Interviewer: The problem here is mixed chemistry. The target's surface sets acids, arginines and lysines beside small greasy patches and exposed backbone, so a binder must pair charges and bury nonpolar groups within a small area. The target is a 4-vinyl reductase 4VR domain-containing protein from an alphaproteobacterium.
Target: MDLSRSFHQRLSITPKKGEMRDGAIRYLMMRPDVLMGMFARLDGHTRSEALAALTASVAENGGKSVKAYRDSGATDPGAMMQTIADTSAELGWGIWSFDTIGPDRIEVSVENSPFAVAFGVSDRPICAPIKGMLSAIGPLLLDCATVEVTEITCHAEIGGGPCRFTLKGSNS
The binder is an 82-residue helical minibinder.
Starting binder: SRRLPRRLAEVFRRGPSPESRNRERFARLANDVLDAIEERWRRSGGSPEADALADDVRAGVRAATRERNIEALEVLLEAARA

Predicted complex (target, then binder):
Amino acid sequence: MDLSRSFHQRLSITPKKGEMRDGAIRYLMMRPDVLMGMFARLDGHTRSEALAALTASVAENGGKSVKAYRDSGATDPGAMMQTIADTSAELGWGIWSFDTIGPDRIEVSVENSPFAVAFGVSDRPICAPIKGMLSAIGPLLLDCATVEVTEITCHAEIGGGPCRFTLKGSNS
Amino acid sequence: SRRLPRRLAEVFRRGPSPESRNRERFARLANDVLDAIEERWRRSGGSPEADALADDVRAGVRAATRERNIEALEVLLEAARA
């Protein structure tokens, strides 16, 4: 992965193959209302389980990009946070702002989350993909094996403002 | 401190007032609470007391949102600013 190039500069779009790639990583373009509409059709516990599964999938598979960033020389937490914020904006995942609160805590504010905006009104936090990515990067940013990610306020749940997350590391 | 959990329990027991249906005010107040506790934490230099209070306030905001109780947010704002 060439981090001297932005995500958009690395992205290869091949219409004759029906394919979009950043090197070995295949992407697809999907409307957030289509994706979030699936969860809106699920009730109660099924929705919670489906959102948790999406978070876990993003944490596992999105973590491949995080490891590639580190292996490409982005070992400084500040540089990694900046790379992730820049890439997220280019993916259309909103504007991410990181605030290092202490050695074991980071707060993240996400403006214009496509997941919250597309979902509309929710009785629970629903930014599962963002939670998943934060779960993937948290251990590297805090140098902790265990990091708990919590969406404290969700734009869809509360009716305004950014989606706000906290990452809390456990140092044993 | 111990005053905050007791006040919140009393407010939740009473249940939300009609003012809790004002979505714009609810959202502004919840964000004001979180901004206030974050600013207080910074001014403290991250003291253990400020960190514990911030955790309590964040948990309170989650609870106030689940219960849709704006009066709980007012209590939390007072605590964050005290």
What does it do at the interface?

Designer: Its second and third helices make the contact. Binder D35 pairs with target R164, binder D51 and D55 pair with target R105, and binder W41 covers target I101. All of this is computed: the complexes are predicted structures, and binding effects are inferred from how those interfaces score, not from experiments.

Interviewer: The first step is T65I, on helix 3. What happens?

Designer: The predicted effect is positive, and large. T65 touches only the target's E157; I65 reaches T153, E157 and I158. A likely reason is that isoleucine offers more nonpolar surface to I158. I65 becomes part of the parent.

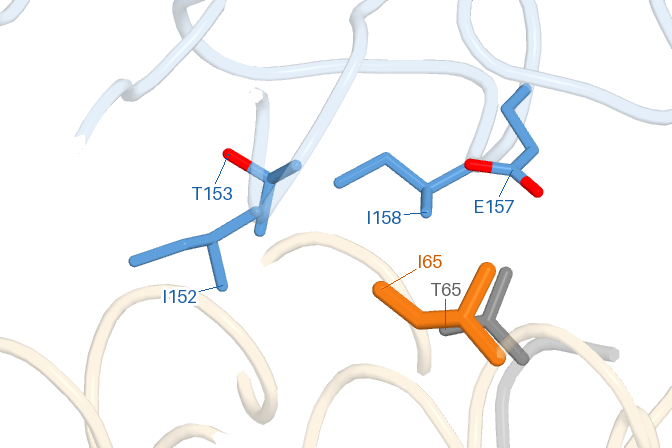
T65I, with the old side chain in gray, the new one in orange, and target residues I152, T153, E157 and I158 in blue. Each close-up shows one of several predicted models, with close polar atoms joined by dashes; the text counts only contacts that most of the models share.

Interviewer: Next is R68T, in the loop after helix 3.

Designer: This one is much less likely to bind, by the model, so the parent keeps R68. The arginine side chain hydrogen-bonds to the backbone of the target's E157, while T68 has no lasting contact with the target. Threonine is probably too short to replace that reach.

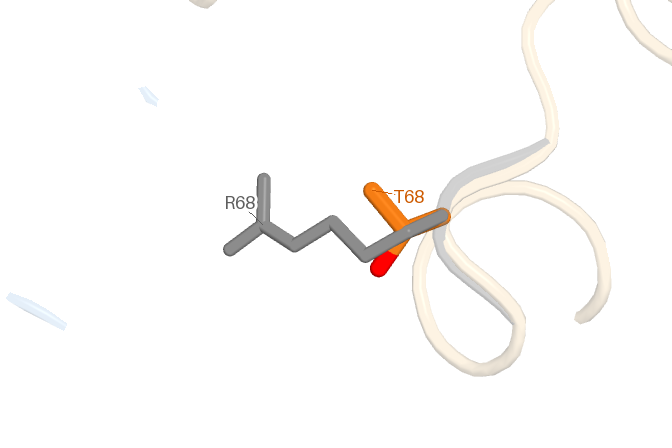
R68T, with the old binder laid onto the new pose; no target residue is close enough to be drawn.

Interviewer: Then a pair on helix 2, A30K/E38W.

Designer: A large predicted loss, and the parent is unchanged. In the parent, A30 lies lightly against the target's T153 and I158, and E38 forms a salt bridge with R164 and touches I101, despite having the acids D99 and E107 nearby. The variant's predicted placement is too uncertain to read new contacts from. Losing the negative charge that faces R164 may hurt, but the two mutations can't be separated.

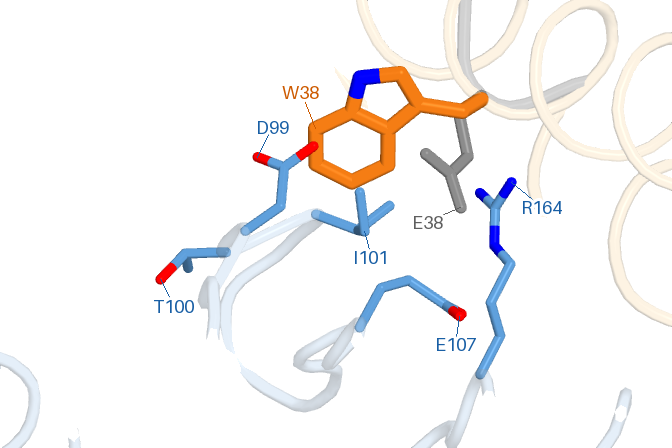
E38W, with the variant laid onto the earlier design's pose, beside target residues D99, T100, I101, E107 and R164.

Interviewer: R58H, mid-helix 3?

Designer: H58 is predicted to be beneficial, by a plain margin, and it joins the parent. R58 has a salt bridge with the target's E107 but sits close to R105, which carries the same charge. H58 gives up that salt bridge, keeps I152 and adds T166. Easing the repulsion from R105 may be worth more than the lost pairing.

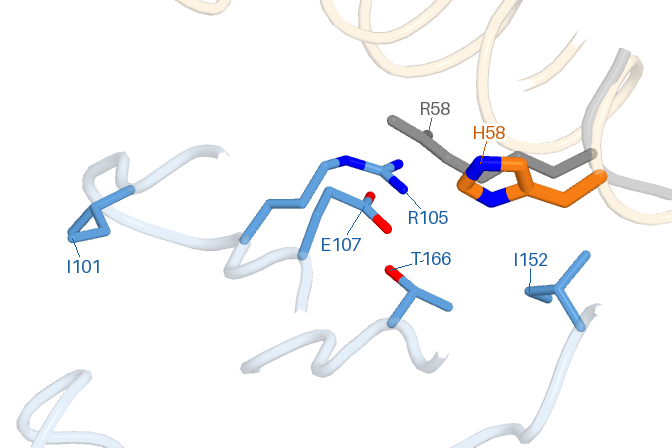
R58H, beside target residues I101, R105, E107, I152 and T166.

Interviewer: Back to the loop, with R68F.

Designer: Deleterious, the model says, though less severely than R68T. The side-chain hydrogen bond to the backbone of the target's E157 disappears again, and F68 finds no stable contact. An aromatic ring can't supply the polar group that arginine does, which may be the cost. The parent retains R68.

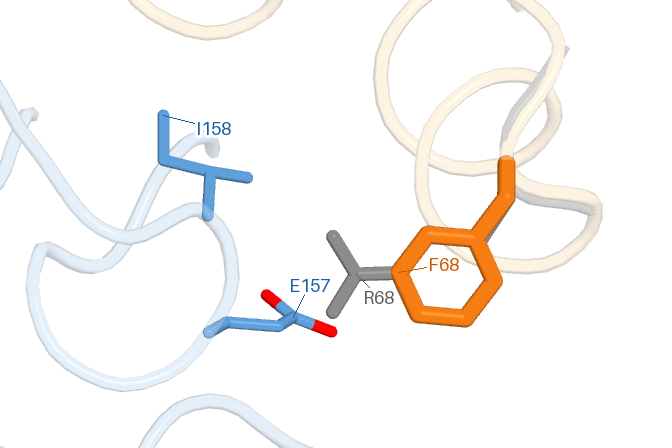
R68F, beside target residues E157 and I158.

Interviewer: Now E38Y/R62Y, one mutation on each helix.

Designer: The pair is far less likely to bind, by the model, and isn't carried forward. Y38 lies on the target's D99 and I101 but has no salt bridge with R164. R62 pairs with E157, hydrogen-bonds to the backbone of I152 and covers P125; Y62 only grazes that area. Two charged pairings vanish together, a plausible reason for the drop, but this step can't say which matters more.

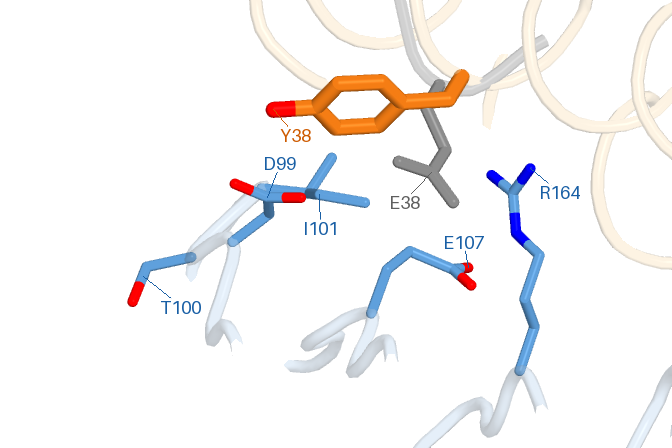
E38Y, beside target residues D99, T100, I101, E107 and R164.

Interviewer: R42Q, on helix 2?

Designer: Predicted to be about neutral, so the parent stays as it is. In the current parent, R42 makes only light contact with the target's T100. Q42 hydrogen-bonds to T100 and to the backbone of D99. Those new bonds may simply offset the loss of a positive charge near an acid.

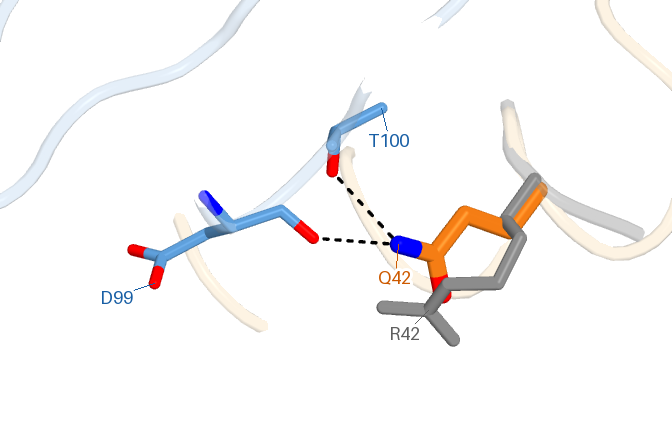
R42Q, beside target residues D99 and T100.

Interviewer: N31F, also on helix 2.

Designer: A large predicted loss; N31 stays. N31 hydrogen-bonds to the target's R164 through both its side chain and its backbone. F31 touches more residues, T153, G161, P162 and R164, but makes neither bond. The likely lesson is that nonpolar contact doesn't make up for lost polar pairing here.

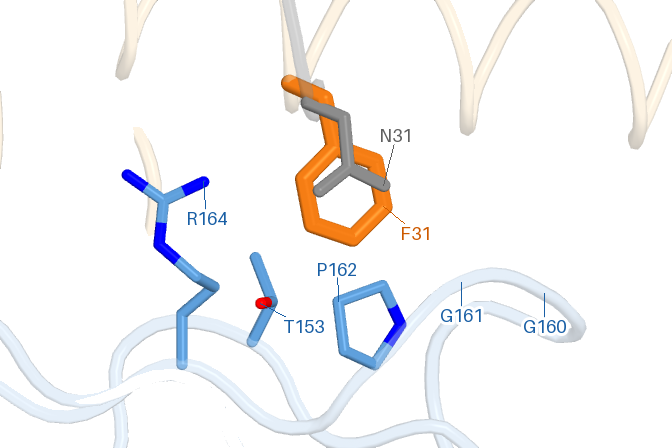
N31F, beside target residues T153, G160, G161, P162 and R164.

Interviewer: F26Q/R62Y puts a tyrosine at 62 again, with a different partner.

Designer: And again the predicted effect is strongly negative, leaving the parent as it was. Position 26 grazes the target's I158 with either side chain. Y62 still covers P125 and I152 but lacks the salt bridge to E157 and the hydrogen bond to the I152 backbone. Losing those is the more visible change, though F26Q could contribute.

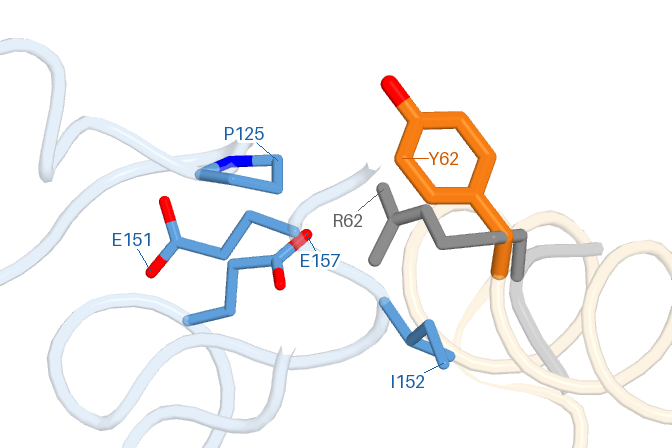
R62Y, beside target residues P125, E151, I152 and E157.

Interviewer: I65Y revisits the first position.

Designer: It is less likely to bind, by the model, and I65 remains. Local contacts don't explain this: Y65 keeps the target's E157 and I158 and adds T153. Elsewhere, the backbone hydrogen bonds from N31 to R164 and from D51 to R105 are lost, so the larger ring may be disturbing how the helices settle.

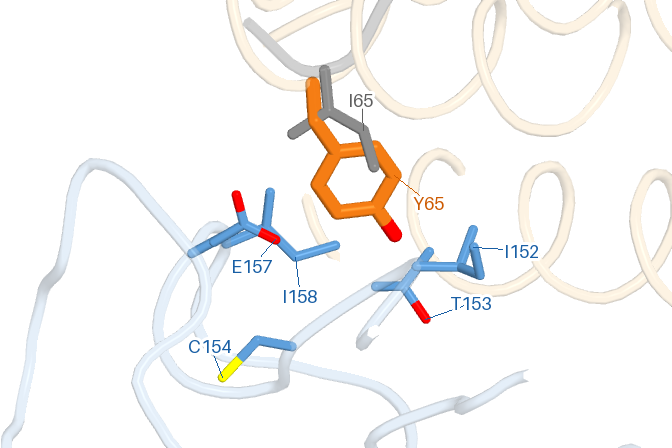
I65Y, beside target residues I152, T153, C154, E157 and I158.

Interviewer: And I65M/R68M?

Designer: That double mutation brings a large predicted loss, and the parent holds. M65 keeps the target's I158 but drops E157, and M68 has no stable contact where R68 bonds to the E157 backbone. Methionine can't make arginine's polar contacts, which probably accounts for part of the loss; the share due to position 65 is unknown.

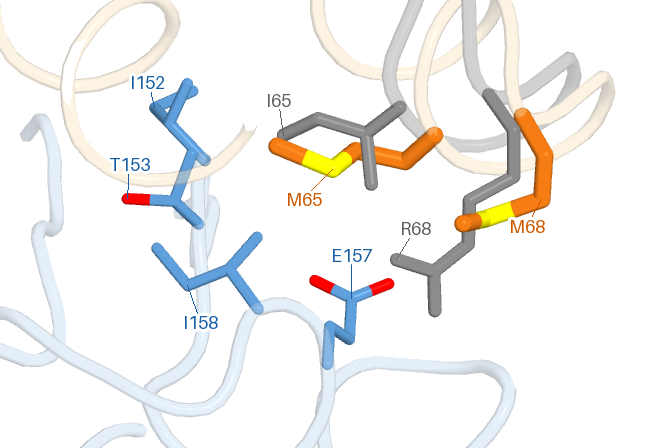
I65M/R68M, beside target residues I152, T153, E157 and I158.

Interviewer: W41Y/A54M swaps residues on both helices.

Designer: Together they give a plain predicted gain, and both enter the parent. W41 spans the target's T100, I101, G102 and R105; Y41 keeps only I101 and R105. A54 just meets R105, whereas M54 covers I101, R105 and E107. The longer nonpolar side chain may fill space beside a smaller ring, but the credit belongs to the pair.

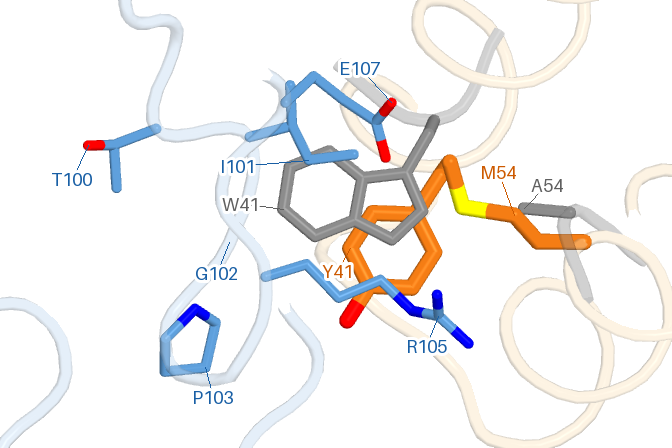
W41Y/A54M, beside target residues T100, I101, G102, P103, R105 and E107.

Interviewer: A30Y, on helix 2?

Designer: Predicted to be deleterious, so A30 stays, even though Y30 gains contacts. It touches the target's T153 and hydrogen-bonds to the backbone of I158 and G160. Meanwhile D51 loses its backbone bond to R105, and M54 loses E107. The added bulk may push other contacts out of place.

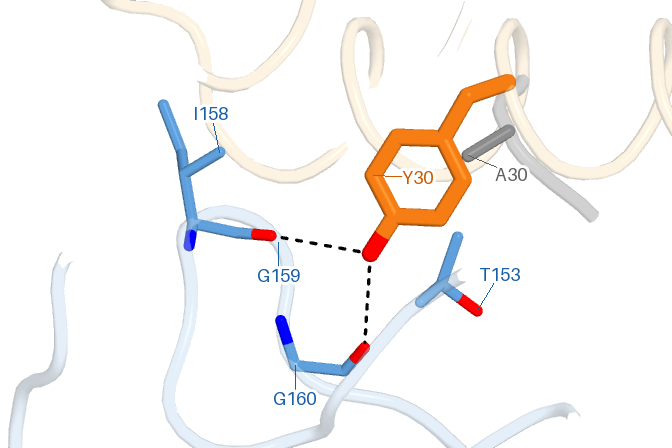
A30Y, beside target residues T153, I158, G159 and G160.

Interviewer: Now L34E/D55E, which adds one acid and lengthens another.

Designer: This is less likely to bind, by the model, and isn't kept. E34 still touches the target's I152 and R164 but now sits near E107, another negative charge. E55 holds R105 but loses the parent's salt bridge to K168. Repulsion from E107 may contribute, though the mutations aren't tested apart.

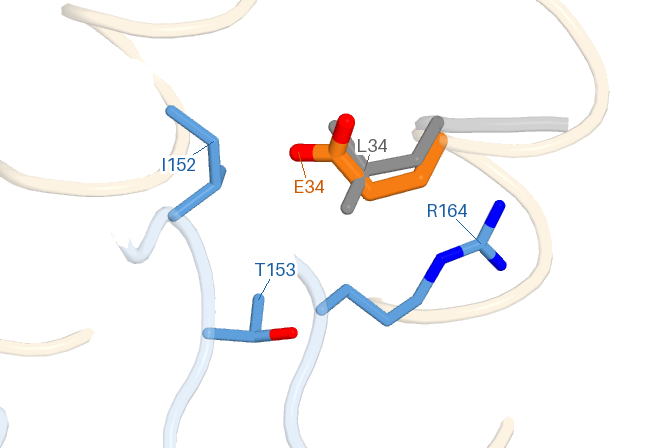
L34E, beside target residues I152, T153 and R164.

Interviewer: Finally, Y41W/P48A restores the tryptophan, now beside M54.

Designer: A predicted loss, so Y41 stays. W41 adds the target's G102 to I101 and R105, but M54 loses E107 and E38 loses I101. Position 48 has no stable contact either way. The bigger ring may crowd its neighbours, although P48A can't be ruled out as a cause.

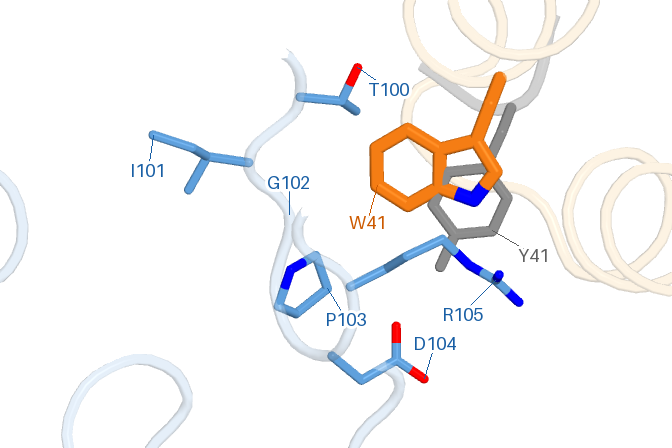
Y41W, beside target residues T100, I101, G102, P103, D104 and R105.

Interviewer: So which design comes out best?

Designer: The parent from the W41Y/A54M step, which carries T65I, R58H, W41Y and A54M. It is much more likely to bind than the start, by the model, and its predicted interface is confident.
Final binder: SRRLPRRLAEVFRRGPSPESRNRERFARLANDVLDAIEERYRRSGGSPEADALMDDVHAGVRAAIRERNIEALEVLLEAARA

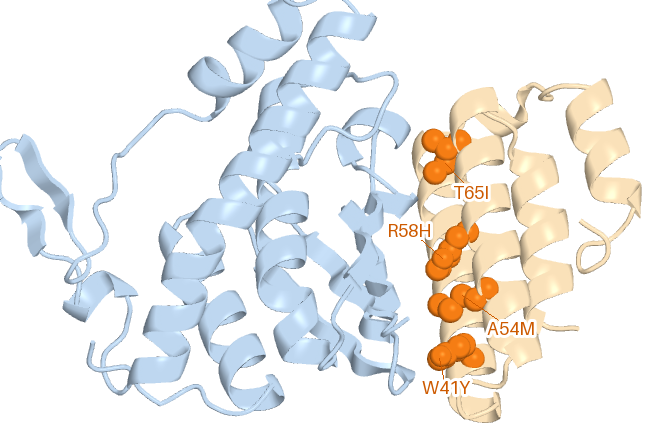
The whole final complex, with the target in pale blue, the binder in pale orange, and the side chains that differ from the start as orange spheres.

Interviewer: What does this target want from a binder?

Designer: The predictions favor a nonpolar, mid-sized side chain at 65, against the target's I158: isoleucine beats threonine and tyrosine there, while methionine was tried only alongside R68M. They favor arginine at 68, since threonine and phenylalanine each do worse alone, and asparagine at 31, facing R164. Arginine at 62, which reaches E157 and the I152 backbone, also looks valuable, but both tyrosine trials there had partners.

Near the target's R105, histidine at 58 is preferred to arginine. Y41 and M54 work as a pair, with no separate credit. Acids at 35, 51 and 55 pair with target arginines in the final model; 35 and 51 were never varied, and 55 only together with 34. E38 likewise bridges to R164, and both replacements came with other mutations.

What to avoid is bulk at 30, where tyrosine does worse alone, and trading a polar pairing for greasy contact, as N31F does. An acid at 34, close to E107, is also suspect, though less certainly. Position 42 looks tolerant: glutamine was neutral there, in an earlier parent. And more contacts alone don't guarantee a better prediction, as A30Y shows.